# Changing a nanobody against a YlxP-like protein

The target is a YlxP-like protein from Gracilibacillus.

Target sequence: MVVYAEVELLLYEPYSLKDKRSILSRLKNQLHKQLNVAVSEIDFQDIWQRSRLAIVTVSSSKDISEKIIQQAIDLIDSFLEVERTITNVEVR

Starting nanobody, numbered sequentially along the chain: QVQLQESGGGLVQAGGSLRLSCTTSGFTFNDRIISWFRQAPGEEREFVGAIFWRSGYTDYADSVKGRFTISRDNAKNTFYLQMNSLKTEDTAVYYCAKPGGIYSTTRAEYYDYWGQGTQVTVSS

Computed backbone of the complex, before any changes:
């Protein structure tokens, strides 16, 4: 069972595109370290105050996949450098 | 205990304005979003707009962009929907809502806490 999420982020303190990429790299590294998810920036790559991330996981059940996505979102929410705004979750 | 209460609905002529209020209680620092939905008779609940807690960032359905504005007053635990240039198709029961966990911003099925609604009727 696949669960897919798109999340938009506002970045509070980036000084440049390089700084934005450093913040997102730390976030992606924590997601990959802690959770079985694939994650990619899918929009606003050239905008230093915004990002849209796609996050996906697969498992044996909808409930397990939804919990993994919830944990990914909670991890994103723990980063003080970003605010998660528009969020869309889809079960496939 | 999270509670939401809408007020400010009524009858208004097309082209007119109304301001709806959503008074909240039981919210914590971890709450992220308050959204407005509306429901016309025989229709599903339709997303109107949302405000995000930390920044005050707002997002709107295309049908209301430029006419509706969401704002907040943190001192009063109140969120507002300012509706301008009202049209007869804006006639609906308006709800404020928040999710209890994981959510999709525009999909009502992901929202766990709802007010009782306030009727807005726009006459021609």
């Amino acid at each position: 069972m696949v669960v897919y999420a798109e999340v938009e982020l506002l970045l509070y303190e980036p000084y440049s595109l390089k700084d934005k990429r450093s913040i997102l790299s730390r976030l992606k590294n924590q997601l990959h370290k802690q959770l079985n998810v694939a994650v990619s920036e899918i929009d606003f790559q050239d905008i230093w105050q915004r990002s849209r991330l796609a996050i996906v996981t697969v498992s044996s059940s909808k409930d397990i996949s939804e919990k993994i996505i919830q944990q990914a979102i909670d991890l994103i929410d723990s980063f003080l450098e970003v605010e998660r705004t528009i969020t869309n979750v889809e079960v496939r | 205990q999270v509670q939401l209460q809408e007020s400010g609905g009524g009858l208004v002529q097309a082209g007119g304005s109304l301001r709806l209020s959503c008074t909240t209680s039981g919210f914590t620092f971890n709450d992220r979003i308050i959204s407005w939905f509306r429901q016309a008779p025989g229709e599903e609940r339709e997303f109107v707009g949302a405000i995000f807690w930390r920044s005050g960032y707002t997002d709107y359905a295309d049908s209301v962009k430029g006419r509706f504005t969401i704002s907040r007053d943190n001192a009063k635990n109140t969120f507002y929907l300012q509706m301008n240039s009202l049209k007869t198709e804006d006639t609906a029961v308006y709800y404020c809502a928040k999710p209890g966990g994981i959510y999709s911003t525009t999909r009502a099925e992901y929202y766990d806490y709802w007010g009782q609604g306030t009727q807005v009727t726009v006459s021609s």

All structures and shifts in binding are computed predictions, and none has been checked by experiment.

1. Does the design with R32N, P99E, T106I and Y110R lose affinity for the target? Yes, a large loss is predicted. In the starting binder, Arg32 forms a salt bridge with target Asp77, and Tyr110 hydrogen-bonds to the backbone of target Val89. Binder Thr106 only grazes target Asn88, and binder Pro99 has no steady partner. The new design cannot be placed reliably on the target, so the damage cannot be traced to one change. The start remains the baseline.

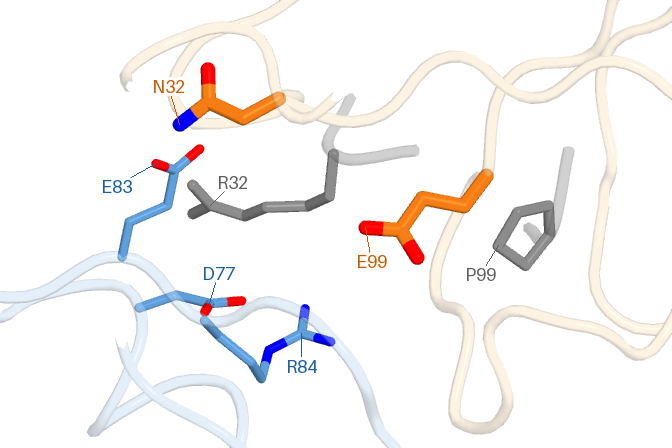
R32N and P99E near target Asp77, Glu83 and Arg84, with old side chains gray, new ones orange and target residues blue. The close-ups each come from a single predicted structure, whose polar contacts are dashed; the text goes by what most predictions agree on, which may be fewer bonds.

2. Say we engineer R32Y, F52N, R54Y and Y57H into the binder. Gain, loss, or no real change in binding? A large predicted loss. In the baseline's CDR2 loop, Phe52 and Tyr57 cover target Thr85 and Ile86, while binder Arg54 hydrogen-bonds to the target backbone at Leu80 and Val82. Replacing them along with the salt-bridging Arg32 probably removes too much support, although no dependable pose emerges to show it. The baseline stays.

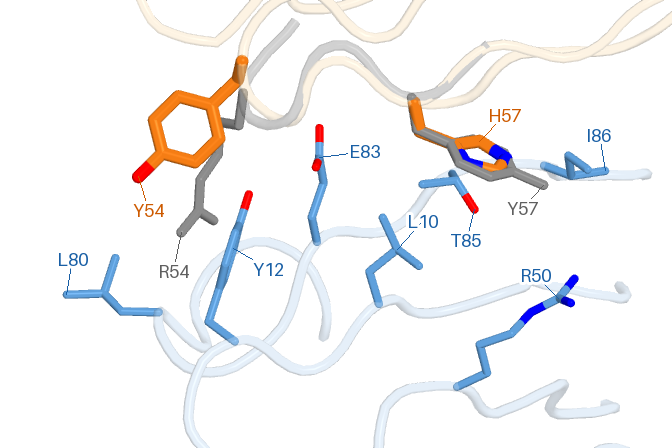
R54Y and Y57H laid onto the earlier pose, near target Leu10, Tyr12, Glu83 and Ile86.

3. Would Y103E and R107V make the binder better? Probably, yes: predicted binding improves. In CDR3, Tyr103 lies against target Arg84 and Thr87 and hydrogen-bonds to the arginine, whereas Glu103 makes a salt bridge with it. Binder Arg107 only brushes target Val89, and Val107 has no lasting contact. The new charge pair is a plausible cause, but neither change is tested alone. Both enter the baseline.

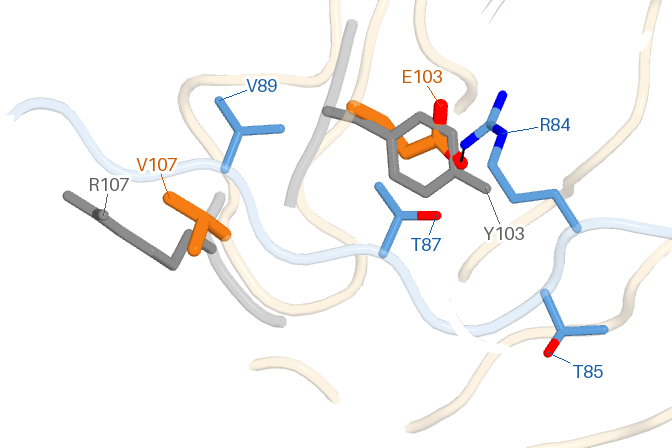
Y103E and R107V with target Arg84, Thr87 and Val89.

4. What happens to binding if we go with I102S, E103Y, S104T and T105S? It is predicted to improve. Binder Ile102 rests against target Gln70, Ile73 and Val89; the smaller Ser102 hydrogen-bonds to target Gln70 and Arg84. Binder position 103 gives up its salt bridge, and the restored tyrosine takes over the nonpolar patch of target Ile73 and Val89. Backbone pairing with target Thr87 passes from binder position 105 to Thr104, and Ser105 bonds to target Asn88. The loop seems to fit better as a unit, and this design becomes the baseline.

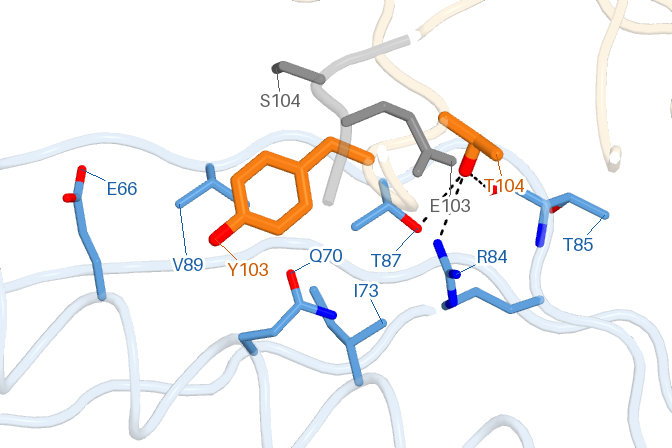
E103Y and S104T with target Ile73, Arg84, Thr87 and Val89.

5. Does the design with I33D and V107Y lose affinity for the target? No, it gains predicted affinity. Binder Val107 hardly reaches target Asn88, but the longer Tyr107 lies against target Asn88 and Glu90 and hydrogen-bonds to the glutamate. Binder position 33 has no steady contact before or after, making the tyrosine the likelier contributor. Elsewhere, binder Phe47 meets target Ile86 and binder Tyr103 bonds to target Gln70, while binder Arg32 loses its salt bridge. Both changes are carried forward.

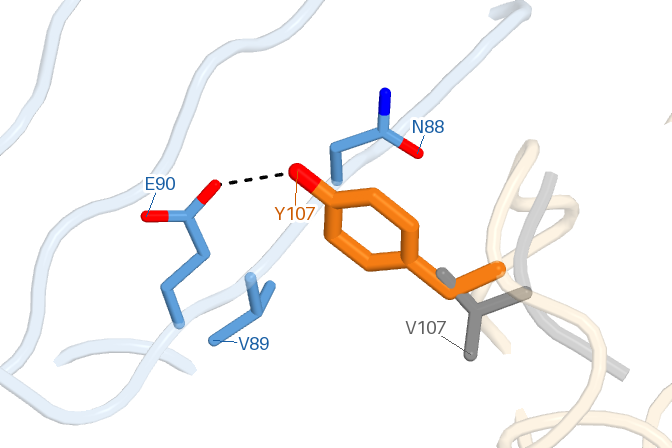
V107Y with target Asn88, Val89 and Glu90.

6. Say we introduce R54Q, Y57K, S102T and Y110F. Gain, loss, or no real change? A large loss is predicted. Binder Arg54 lies against target Tyr12 and Glu83 and bonds to the backbone of target Val82, while Gln54 holds nothing steadily. Binder Lys57 lacks the tyrosine's contact with target Leu10. The pose shifts, and although binder Thr102 still hydrogen-bonds and Phe110 finds a broad surface around target Val89, these apparently cannot make up for the loosened CDR2. The baseline stands.

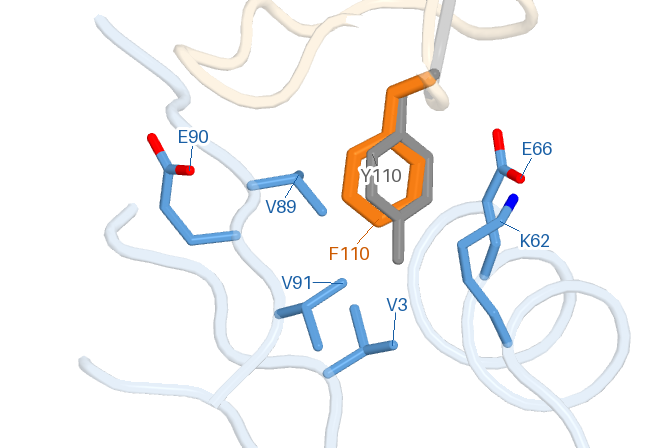
Y110F with the old binder laid onto the new pose, near target Val3, Lys62, Glu66 and Val89.

7. Would F52H and W53N make the binder better? Probably not; it looks far worse in the prediction. Binder Phe52 covers target Thr85 and Ile86, and binder Trp53 just skims target Glu83. A more polar histidine may suit the isoleucine poorly, but without a reliable pose the new contacts are unknown. Neither change is kept.

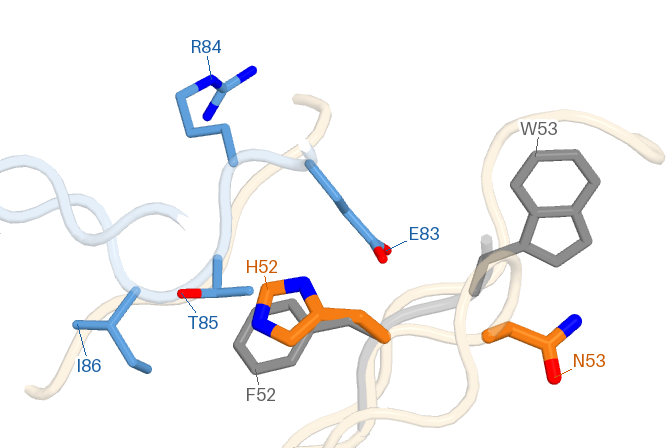
F52H and W53N laid onto the earlier pose, near target Glu83, Thr85 and Ile86.

8. What happens to binding if we go with F52M and R54Y? Predicted binding gets weaker. Binder Met52 still touches target Thr85 but misses Ile86. Binder Tyr54 only brushes target Tyr12 and Glu83, without the arginine's hydrogen bonds. A flexible chain seems an incomplete substitute for the flat ring, and a tyrosine for arginine's long hydrogen-bond donor. The baseline is unchanged.

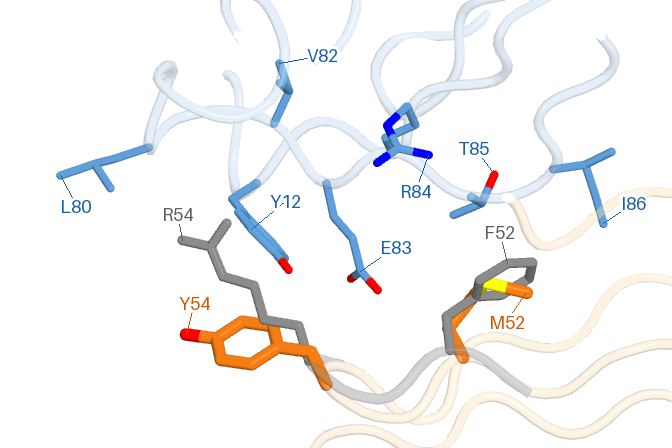
F52M and R54Y with target Tyr12, Val82, Glu83, Thr85 and Ile86.

9. Does the design with D33A, W53R, T106I and Y107R lose affinity? Yes, predicted affinity falls sharply. Binder Ile106 lacks threonine's hydroxyl and loses the side-chain bond to target Asn88, as well as contact with target Ile86. Binder Arg107 bonds to the backbone of target Val89 but abandons the tyrosine's hold on target Asn88 and Glu90. Binder positions 33 and 53 make little or no contact either way, so suspicion falls on the CDR3 changes. All are discarded.

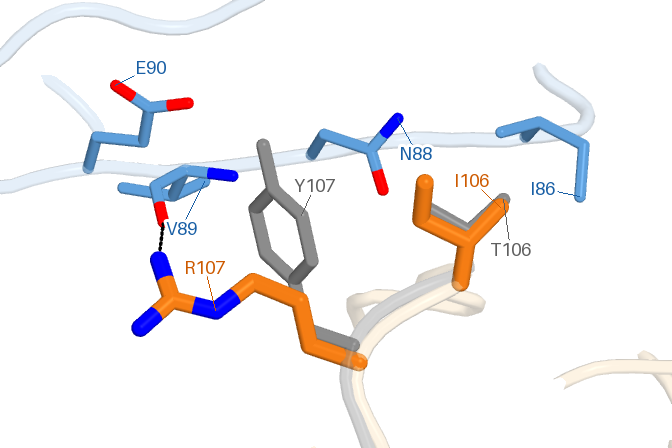
Y107R and T106I with target Ile86, Asn88, Val89 and Glu90.

10. Say we build in S55N and Y103Q. Gain, loss, or no real change? A steep loss in modelled binding. Binder Tyr103 spans the target's helix at Gln70 and Ile73 and its strand at Thr87 and Val89; Gln103, lacking the broad ring, reaches only Thr87. Binder Asn55 keeps a side-chain bond to target Glu83 but loses the backbone one, and neighboring Arg54 loses much of its grip. Both loops appear to suffer, and the baseline stays.

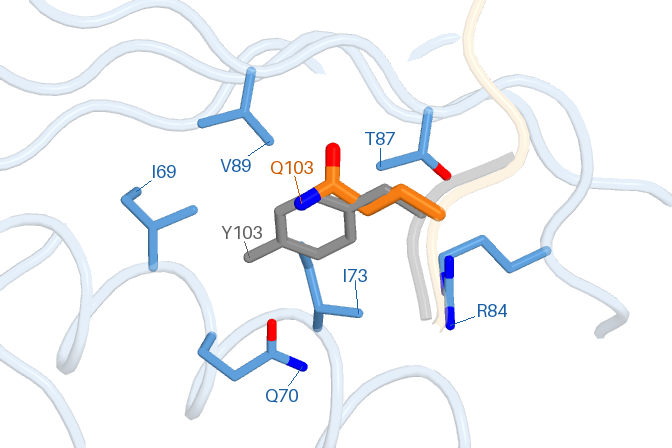
Y103Q with target Gln70, Ile73, Thr87 and Val89.

11. Would F52N and R54N improve the binder? Probably not; computed binding is much weaker, and no trustworthy pose is found. Asparagine is probably too polar to replace binder Phe52 over target Ile86, and too short to replace binder Arg54 at the backbone of target Val82. Their separate effects are unknown, and neither is kept.

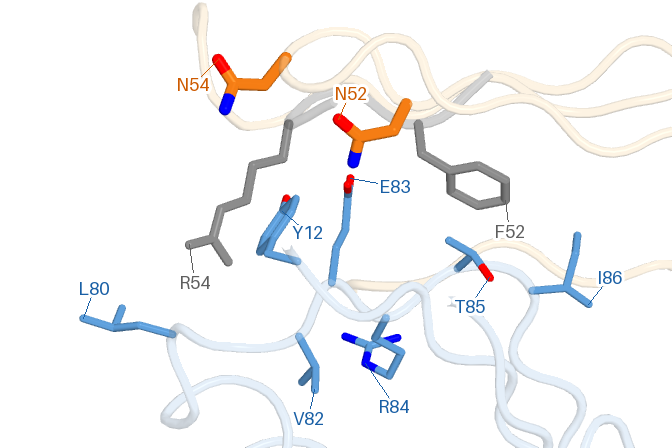
F52N and R54N laid onto the earlier pose, near target Tyr12, Val82, Glu83 and Ile86.

12. What happens to binding with S55Y and T106L? It is predicted to get much weaker. Binder Tyr55 gains contact with target Tyr12 and the backbone of Leu80, but loses serine's side-chain bond to target Glu83, and nearby CDR2 contacts rearrange. Binder Leu106 still touches target Ile86 but no longer bonds to target Asn88. Added bulk seems a poor trade for these small hydroxyl side chains, and the baseline holds.

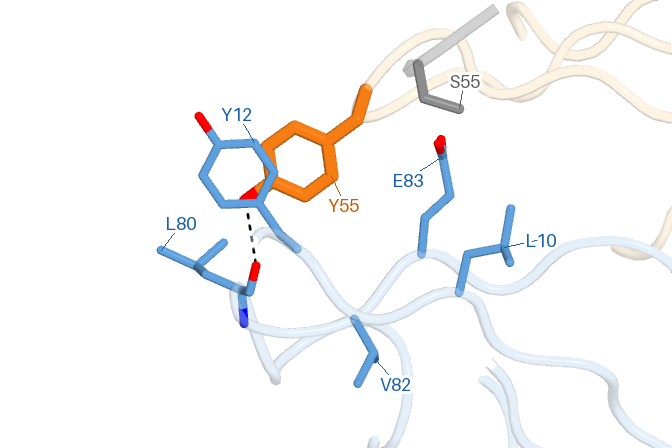
S55Y with target Tyr12, Leu80 and Glu83.

13. Does the design with W53R and Y110E lose affinity? Yes, affinity is expected to drop. Binder Tyr110 rests against target Val89 and bonds to its backbone, whereas Glu110 scarcely reaches it. A carboxylate is a poor partner for valine, which may explain the loss, since binder position 53 only grazes target Glu83 in either form. The changes are dropped.

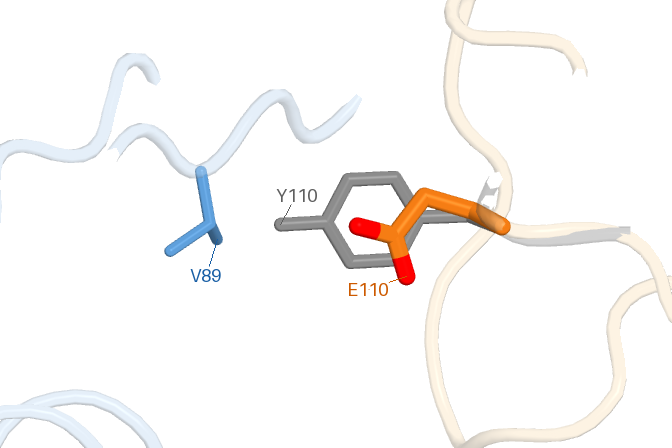
Y110E beside target Val89.

14. Say we engineer in S55R, D59N, S102M and Y103H. Gain, loss, or no real change? A large predicted loss. Binder Arg55 gains a salt bridge with target Glu83, and binder Asn59 replaces a like-charge approach to target Glu8 with a hydrogen bond. However, binder Met102 loses serine's bonds to target Gln70 and Arg84, binder His103 misses target Val89, and binder Arg54 loses its hydrogen bonds. These costs apparently outweigh the better charge matching, so the baseline stays.

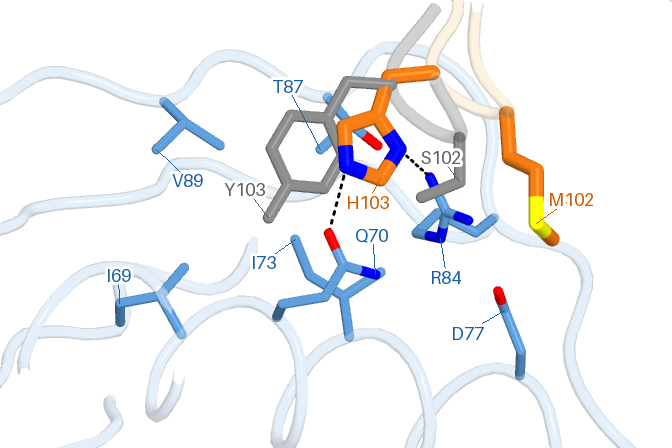
Y103H and S102M with target Gln70, Ile73, Arg84 and Val89.

15. Would S102I, T104S, S105T and Y107R make the binder better? Probably not; the prediction is far worse. These changes restore the starting CDR3. Binder Ile102 returns to target Val89, backbone pairing with target Thr87 moves back to binder Thr105, and binder Tyr103 loses its bond to target Gln70. Binder Arg107 has no steady partner, forfeiting the contact with target Glu90. This agrees with the gains in designs 4 and 5, and the baseline is retained.

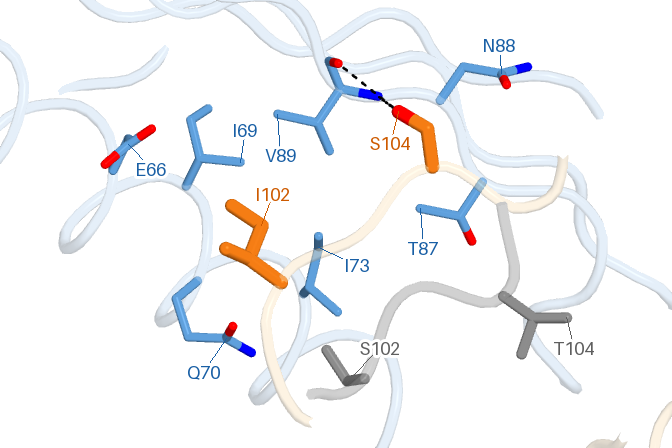
S102I and T104S with the old binder laid onto the new pose, near target Ile69, Gln70, Thr87 and Val89.

16. What happens if we go with Y57R and Y103G? Modelled binding weakens greatly. With no side chain, binder Gly103 gives up the tyrosine's contacts with target Gln70, Ile73, Thr87 and Val89, and may also make the loop floppier. Binder Arg57 keeps target Leu10 but loses Thr85. Lost aromatic packing is the likely cost, and neither change is adopted.

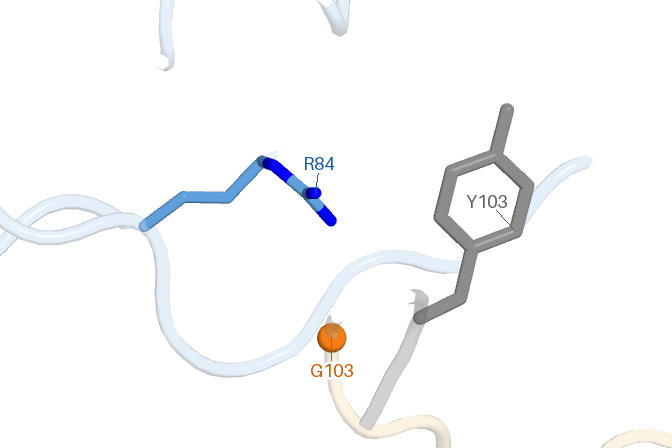
Y103G with the old binder laid onto the new pose, near target Arg84.

17. Does the design with D59H and T104Y lose affinity? Yes, a loss is predicted. The local contacts do not explain it: binder His59 still touches target Ile86 and removes the like charge near target Glu8, while binder Tyr104 keeps the backbone pairing with target Thr87. Binder Arg54 and Ser55 do lose hydrogen bonds, suggesting an indirect effect. The baseline stands.

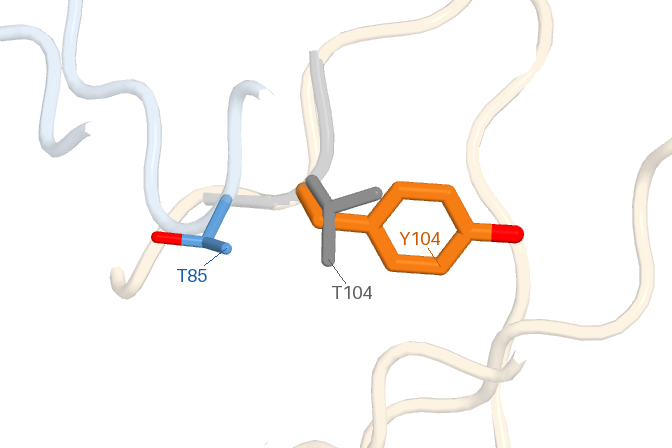
T104Y beside target Thr85.

18. Say we introduce S102F, T104S, S105T and Y107R. Gain, loss, or no real change? A large computed loss. Binder Phe102 nestles against target Val3, Glu66, Ile69 and Val89. Yet, as in design 15, pairing with target Thr87 slips to binder Thr105, binder Tyr103 loses its bond to target Gln70, and binder Arg107 makes little contact. Extra nonpolar surface does not appear to rescue this loop arrangement, and the changes are dropped.

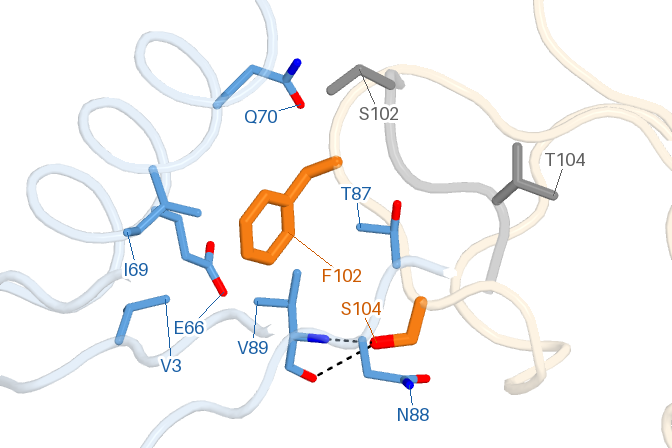
S102F and T104S with the old binder laid onto the new pose, near target Val3, Glu66, Ile69 and Val89.

Design 5 is the best overall and is predicted to bind far better than the start, from which it differs by I33D, I102S, S104T, T105S and R107Y.

Its sequence: QVQLQESGGGLVQAGGSLRLSCTTSGFTFNDRDISWFRQAPGEEREFVGAIFWRSGYTDYADSVKGRFTISRDNAKNTFYLQMNSLKTEDTAVYYCAKPGGSYTSTYAEYYDYWGQGTQVTVSS

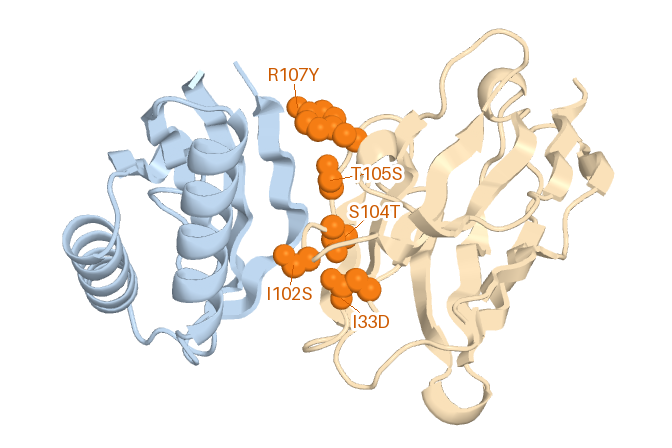
The whole final complex, with the target pale blue, the binder pale orange and side chains that differ from the start as orange spheres.

The predictions favor a binder that follows the target strand from Val82 to Glu90 and reaches the helix at Gln70 and Ile73. In the binder's CDR3, that means small hydroxyl-bearing residues: Ser102 bonding to target Gln70, Thr104 pairing its backbone with target Thr87, and Ser105 and Thr106 bonding to target Asn88. Binder tyrosines supply both packing and hydrogen bonds, with Tyr103 between helix and strand, Tyr107 at target Glu90 and Tyr110 at target Val89.

In CDR2, the predictions favor aromatic rings at 52 and 57 over target Leu10, Thr85 and Ile86, arginine at 54 to reach the target backbone, and a small serine at 55 beside target Glu83. They disfavor designs that trade the contacting rings for polar or charged side chains, replace binder Arg54, or add bulk at binder positions 55, 102, 104 or 106. Because the changes come in groups, each single-position preference is an inference. Across these designs, new contacts tend not to pay when they loosen the binder's hold through Arg54 or Tyr103.